Side-chain changes in a minibinder against a winged helix-turn-helix protein

The target is a winged helix-turn-helix DNA-binding protein from Anaerotignum lactatifermentans, or one domain of it: MIAVKENRQSLEQKIVELVSEYQALKIEQVEKYFGLPSETMAKAFRKLVKKGRISLDQEAGIIRAAKDIREDMKLIRSFWLVLDFLDDCDYHGAAHFPLMLEMYRSGSVYSVFYCMEGDELVICRSIQPLQQSICFQPIVLLEDQAQIEKMSELNAVFCTVEEHGEVAYFTYES

The starting design is a 72-residue minibinder: MKDKISKKEMIEVIDQFGRNMKDRALTQNPEAKEVYLKLEKEYKAQGYSDDEATAYADSGVKHHFIEKELGV

Backbone model:
Amino acid sequence: MIAVKENRQSLEQKIVELVSEYQALKIEQVEKYFGLPSETMAKAFRKLVKKGRISLDQEAGIIRAAKDIREDMKLIRSFWLVLDFLDDCDYHGAAHFPLMLEMYRSGSVYSVFYCMEGDELVICRSIQPLQQSICFQPIVLLEDQAQIEKMSELNAVFCTVEEHGEVAYFTYES
Amino acid sequence: MKDKISKKEMIEVIDQFGRNMKDRALTQNPEAKEVYLKLEKEYKAQGYSDDEATAYADSGVKHHFIEKELGV
Repeated sequence: MIAVKENRQSLEQKIVELVSEYQALKIEQVEKYFGLPSETMAKAFRKLVKKGRISLDQEAGIIRAAKDIREDMKLIRSFWLVLDFLDDCDYHGAAHFPLMLEMYRSGSVYSVFYCMEGDELVICRSIQPLQQSICFQPIVLLEDQAQIEKMSELNAVFCTVEEHGEVAYFTYES
Repeated sequence: MKDKISKKEMIEVIDQFGRNMKDRALTQNPEAKEVYLKLEKEYKAQGYSDDEATAYADSGVKHHFIEKELGV
């Protein structure tokens, strides 16, 4: 878990912690997460690369925890939700399968699932039994808004993410 | 069929479930109640705030049932 308002760590320590949590993120996402001047971020990245603490892939636009990390583009895409929620978020982190990530705010847990095109029934079958046992409403990140029509029986908040990280949220009307 | 909602509306929808989790766990599912209260007590003993202990206990209950229902 990463505390959003951590005051006891340096910028370099925070970058390493963030990238280590998600293993790989877009350079753009890490820059937006900290919201510092580009030169400040670039200097910190250069120091961390020199120390061997991160790997920058400028061509792909990706920061990795280590050079041999293969990025999970579903987790990277899901991280845009963390950025959209950042002002409201106390803690966040990558989650264990079948979750993608979790966000925490004022005693509430925001659980994120990722639903690939074609996986709609599998995701529904994974979540619906949980909703019968406990009070649970996930956020389901979609690849295409049209998938919502195939998931009408699921009590969830659905979302999509545009190429530049703009998030849209949807729910079924009652 | 579906309505686009704001981030504020999304927060309100999910926070309603979060506020209801403790009540439902305590009244409707004895196993969920047992897990929730155990974790909340353990987190408070570790020095977490009431809000943190509630959030972490809620997450722990969800993961408990995920493991039980899905075999992970």

The site has three parts. The binder's opening strand pairs with target residues Y169 to E173. Its first helix covers a hydrophobic patch of target F85, Y110, I139 and V157, bordered by D88 and R105. Its third helix runs from target Y91 and Y104 across to L130 and I134.

All structures here are computed, so read every effect on binding as a prediction rather than a measurement. Each candidate is built on, and compared with, the incumbent, meaning the best design so far.

Predicted affinity for V13Y/G18N: an improvement over the starting design. In the first helix, tyrosine lies against target Q137 and V157, which valine only grazes. Asparagine adds hydrogen bonds to target S108 and the V109 backbone, where glycine has no side chain to offer. Either could be responsible, and both are carried forward.

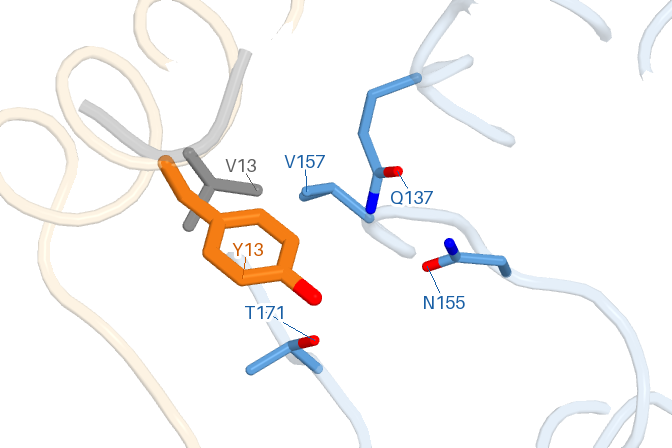
V13Y near target Q137, N155, V157 and T171, with the old side chain gray, the new one orange and target residues blue. Each close-up shows one of several predicted models, with close polar atoms joined by dashes; the text follows the consensus of the predictions, so the two can differ.

With I14K/D51P/E69F installed, the binder is expected to prove equivalent, and the incumbent stays. Lysine 14 gives up target I139 but hydrogen-bonds to Q137. Phenylalanine 69 trades a hydrogen bond to target S133 for contact with P129, L130 and S133, while position 51 still just brushes target G107. The gains and losses may cancel.

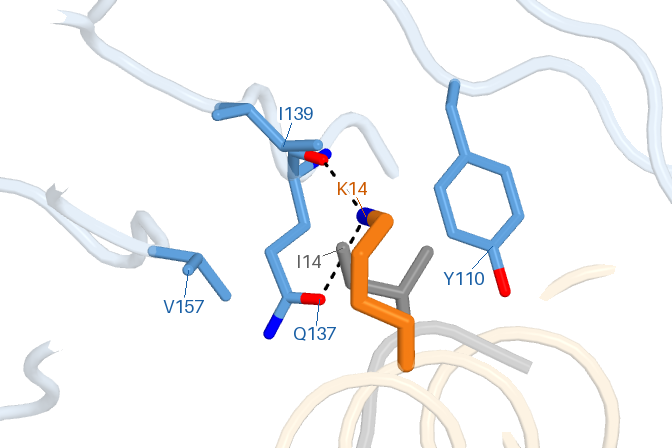
I14K among target Y110, Q137, I139 and V157.

The binder bearing K2L/D3K/T54I is predicted to stick about as well as the incumbent. On the strand, leucine 2 leaves target Q145 for F170 and Y172, and lysine 3 turns a like-charge pairing with target E173 into a salt bridge. Isoleucine 54 finds no lasting partner. The chemistry looks attractive but brings no net benefit, so nothing is kept.

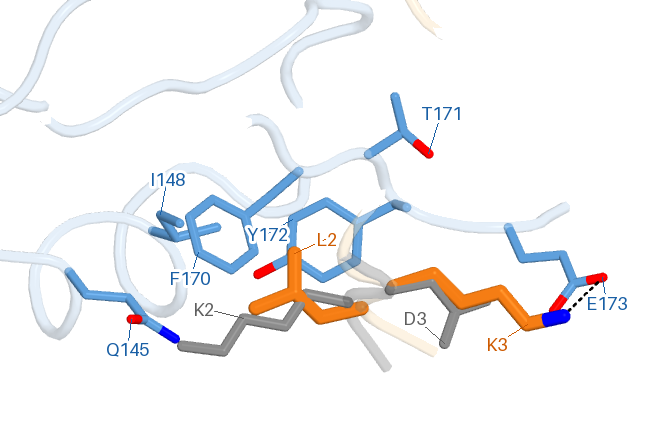
K2L/D3K beside target Q145, I148 and F170 to E173.

In the F17H/I66M variant, the modelled bond with the target is about as strong as the incumbent's. Histidine 17 retains target Q137 but loses C135. Methionine 66 covers target P98, L99 and L130 as isoleucine does, one hydrophobic side chain standing in for another. Neither change is adopted.

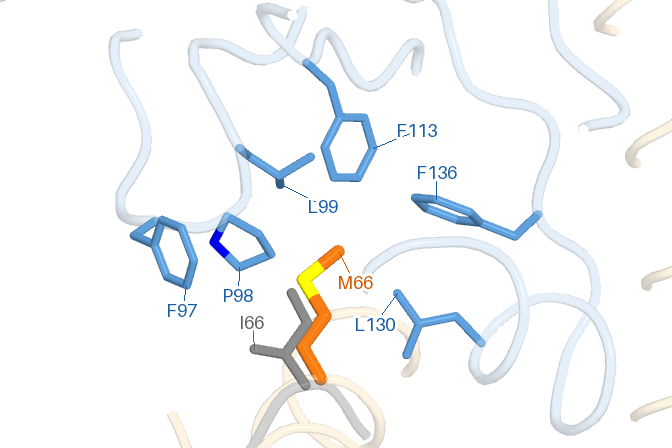
I66M among target F97, P98, L99, F113, L130 and F136.

Modelling Y56F suggests better binding. This third-helix ring keeps target M1 and Y104 and adds Y91, while nearby binder residues D51 and A55 settle against target G107 and S108. Dropping the hydroxyl probably lets the ring sit more snugly between the target's tyrosines. F56 joins the incumbent.

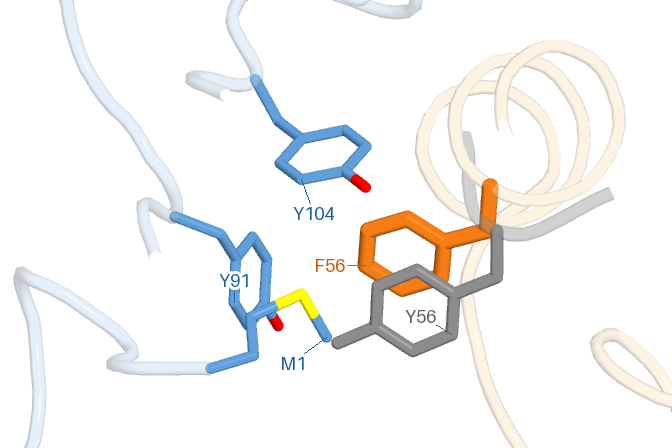
Y56F beside target M1, Y91 and Y104.

Predicted affinity for D58E: a decline from the incumbent. Glutamate keeps the charge and adds a methylene at this third-helix position, yet both acids make only glancing contact around target V109. The contacts do not explain the drop, and the change is discarded.

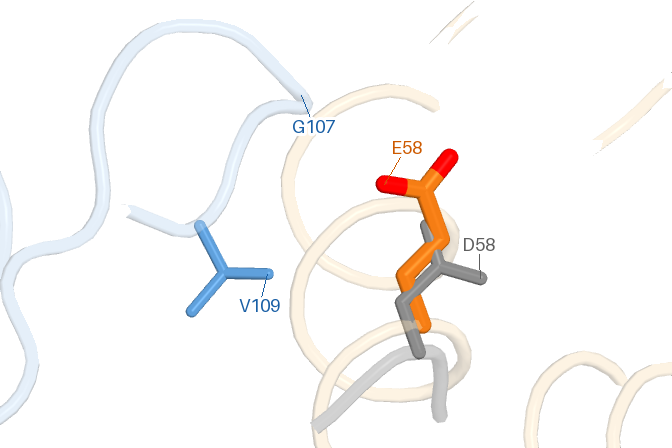
D58E near target G107 and V109.

With I14W/A25F/I66F installed, the design is expected to be an inferior binder. All three aromatics touch more of the target: tryptophan 14 adds P138, phenylalanine 25 rests on S133 and I134, and phenylalanine 66 adds F113 and F136. However, binder D15 loses its hydrogen bond to target S108, and binder F17 leaves target F136. The bulk may displace neighbours, though no single change can be blamed. The incumbent stands.

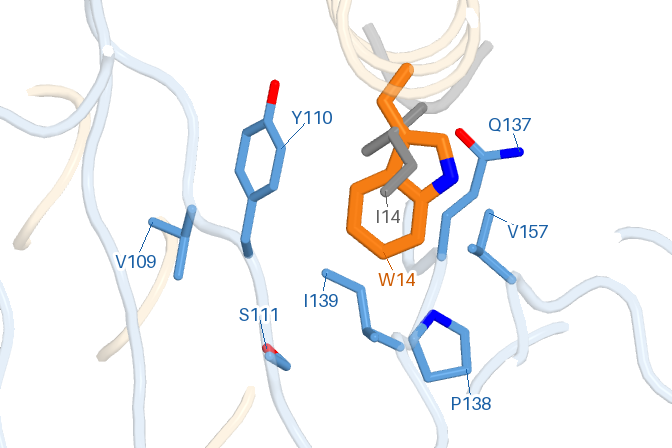
I14W among target Y110, Q137, P138, I139 and V157.

The binder bearing I11R/A32K is predicted to stick far worse than the incumbent. Arginine 11 keeps isoleucine's contact with target F85 and forms salt bridges to D87 and D88, but it also brings positive charge close to target R105. Binder K7 shifts its salt bridge from target D88 to D84 and D87, and lysine 32 in the second helix meets target I134. Repulsion and rearrangement may outweigh the new bridges, although the two changes are not separated. Both are dropped.

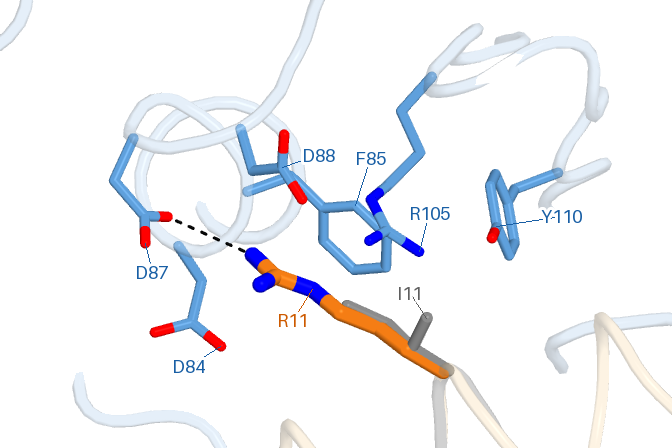
I11R near target D84, F85, D87, D88 and R105.

In the T54I variant, the computed bond is about as strong as in the incumbent. Threonine and isoleucine both merely skim target G107, which suggests that little depends on this third-helix side chain. T54 stays.

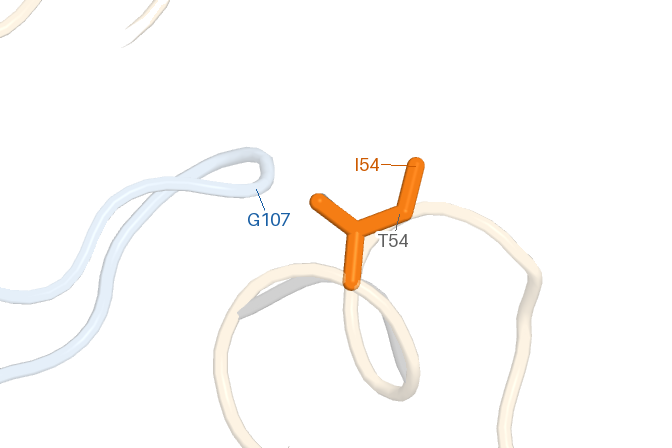
T54I near target G107.

Should the binder carry F56R, its predicted affinity falls. Arginine holds on to target M1 but loses Y91 and Y104, and binder D51, A55 and H63 also lose contacts. A flexible, charged side chain seems a poor substitute for a ring on this aromatic patch, so F56 remains.

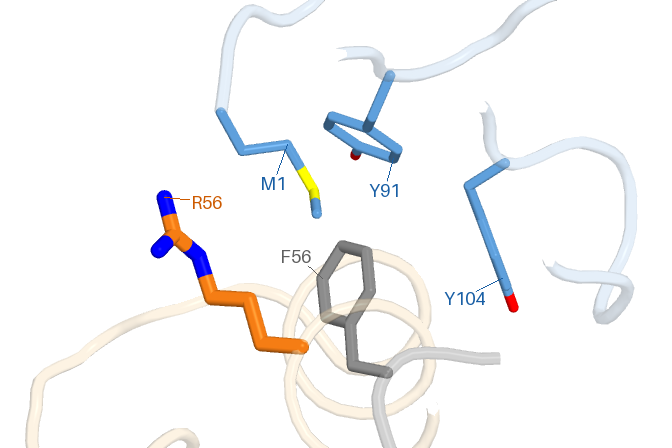
F56R beside target M1, Y91 and Y104.

Modelling K7S suggests poorer binding. At the start of the first helix, lysine lies along target D84, F85 and Y169, hydrogen-bonds to the D84 backbone and forms a salt bridge with D88. Serine keeps only Y169, presumably because it lacks both the reach and the charge. K7 is retained.

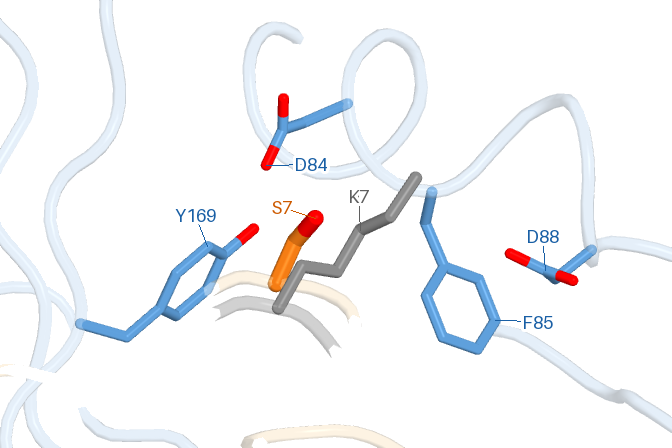
K7S near target D84, F85, D88 and Y169.

Predicted affinity for I14V: no real departure from the incumbent. Valine, one carbon smaller, keeps target Y110 and Q137 but no longer reaches I139 or V157. The patch apparently tolerates this trimming, but with no gain, I14 stays.

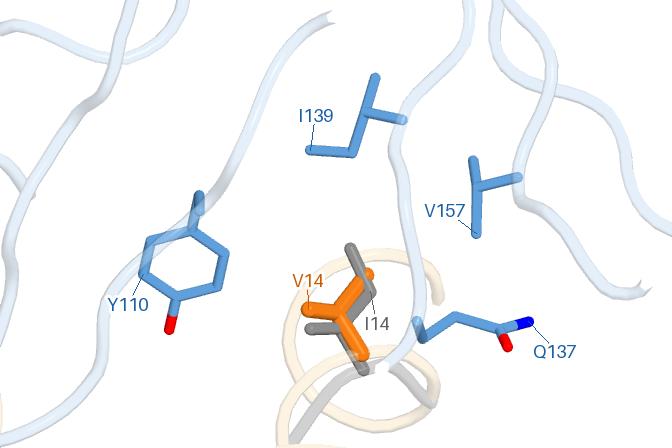
I14V among target Y110, Q137, I139 and V157.

With D3E/Y13V/K62V installed, the design is expected to prove a superior binder. Glutamate 3 preserves the backbone hydrogen bond to target T171 and still sits near the like-charged E173. Position 13 returns to valine, giving up close contact with target Q137, V157 and T171, so tyrosine is evidently dispensable here. Valine 62 keeps target I134 but loses F136 in this model. Removing lysine's charge from a hydrophobic surface may help, but the contacts show no clear cause. All three enter the incumbent.

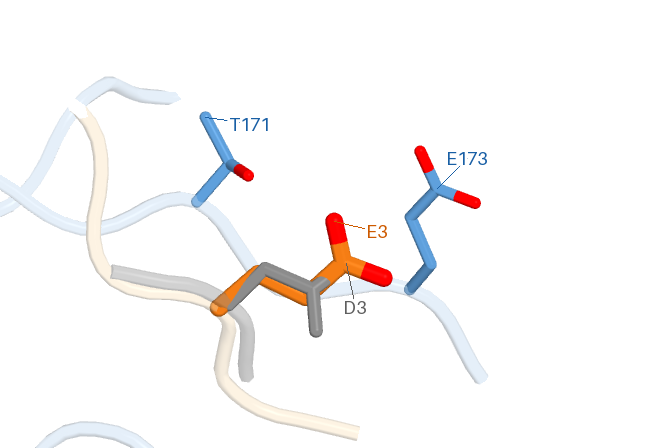
D3E beside target T171 and E173.

The binder bearing F56Q is predicted to stick less well than the incumbent. Glutamine loses target Y91 and Y104 and hardly reaches target M1. Since this neutral replacement suffers as arginine does, the missing ring is a likelier cause than charge alone. F56 is kept.

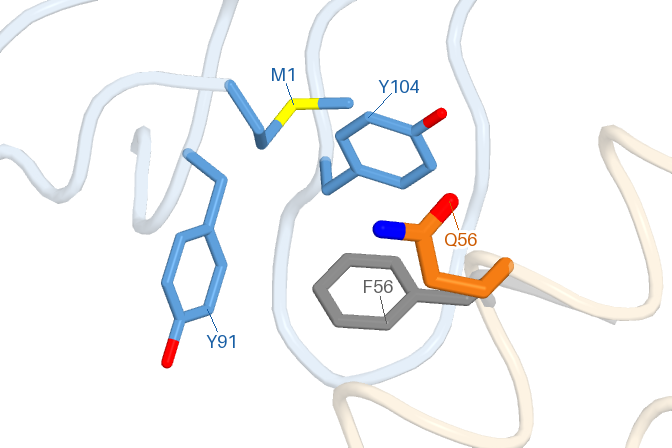
F56Q beside target M1, Y91 and Y104.

In the I11Q/A55K/S59V variant, the modelled bond is far weaker than the incumbent's. Valine 59 cannot make serine's hydrogen bonds to target E102 and Y104. Lysine 55 leaves alanine's seat on target G107 and S108 for Y91, Y104 and a salt bridge with D90. Glutamine 11 puts a polar group beside target F85, and binder K7 loses its bridge to target D88. Any of these could contribute, and the candidate is set aside.

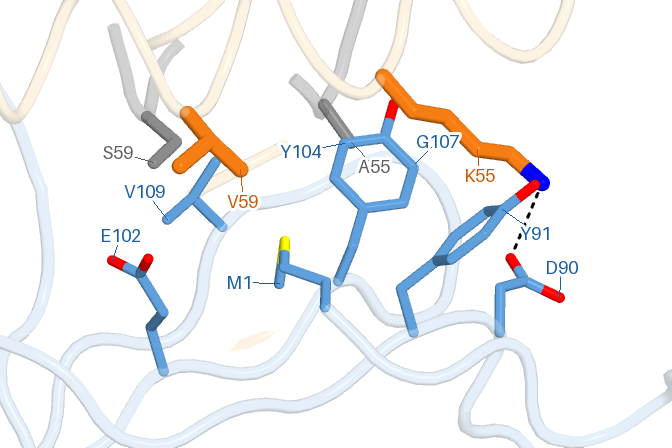
A55K/S59V among target M1, D90, Y91, E102, Y104 and G107.

Should the binder carry V72K, its affinity is predicted to hold steady. The terminal valine only brushes target F97 and P98, and lysine makes no stable contact. Binder E69 loses its hydrogen bond to target S133 without apparent cost, so this end seems forgiving. V72 stays.

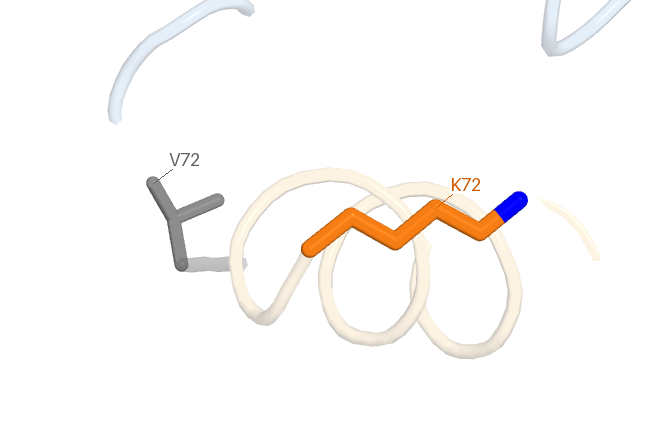
V72K with the old binder laid onto the new pose and no target residue close enough to draw.

Modelling F17V suggests essentially unchanged binding. Valine still meets target C135, F136 and Q137, losing only N155, so this first-helix position does not appear to need a ring. The incumbent keeps F17.

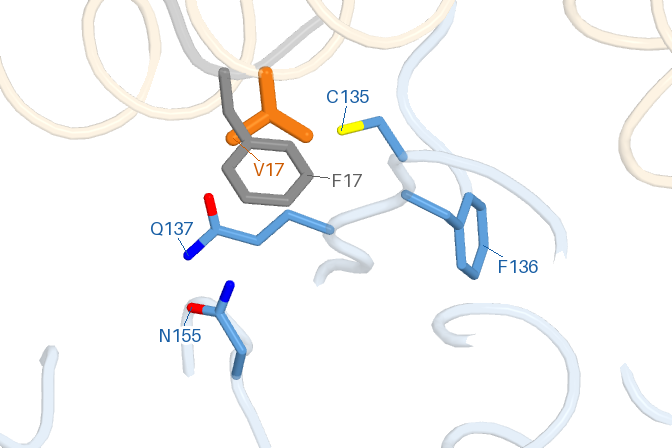
F17V near target C135, F136, Q137 and N155.

Predicted affinity for D58L: a large improvement over the incumbent. Leucine, like aspartate, only grazes target G107 and V109, so direct contacts do not explain the gain. Elsewhere, binder I5, I11 and V13 gain contacts while binder K2, F17 and M21 lose some. One reading, consistent with D58E, is that an acid here is partly shielded from water with no partner, a cost that leucine avoids. L58 is carried forward.

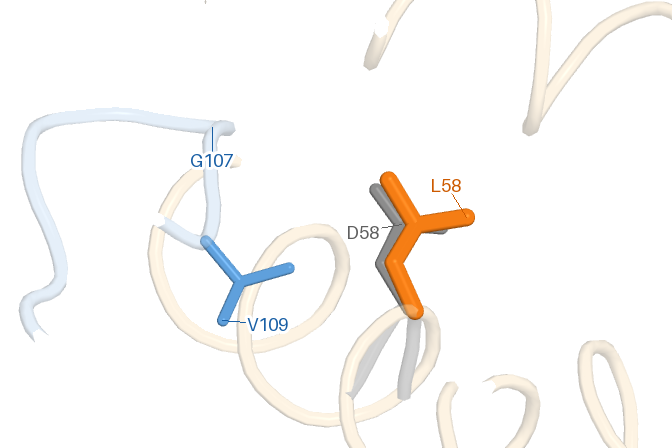
D58L near target G107 and V109.

The best design overall carries D3E/G18N/Y56F/D58L/K62V and is predicted to bind far better than the start, with a confidently modelled interface: MKEKISKKEMIEVIDQFNRNMKDRALTQNPEAKEVYLKLEKEYKAQGYSDDEATAFALSGVVHHFIEKELGV

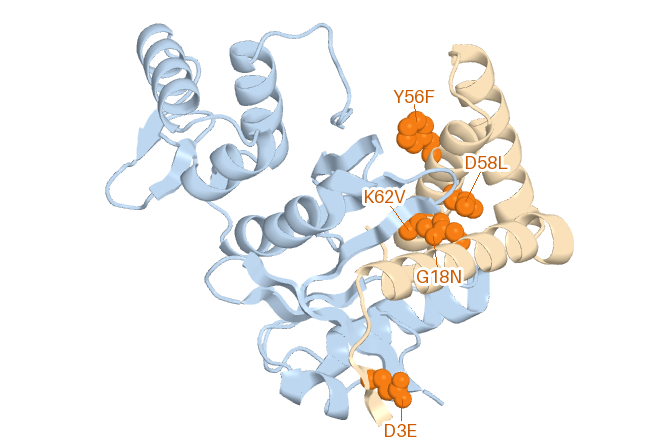
The whole final complex, with the target pale blue, the binder pale orange and side chains that differ from the start as orange spheres.

For this target, the predictions favor a binder whose strand pairs with target Y169 to E173 through its backbone, with some freedom in the side chains. In the first helix, they favor a long, positive K7 reaching target D88, and aliphatic M10, I11 and I14 over target F85, Y110 and V157. Beside these, polar D15 and N18 bond to the target stretch from R105 to Y110. In the third helix, they favor phenylalanine at 56 against target Y91 and Y104, and leucine over an acid at 58. Small A55, hydrogen-bonding S59 and nonpolar V62 fit too, though the evidence for them, as for I11 and N18, comes only from combined changes.

Binder positions 17, 54 and 72 tolerate the replacements tried. The predictions argue against shortening K7 to serine or removing the ring at 56. They also disfavor combinations that load 14, 25 and 66 with aromatics, put a charged or polar group at 11, or disturb A55 and S59, even when these add contacts or salt bridges.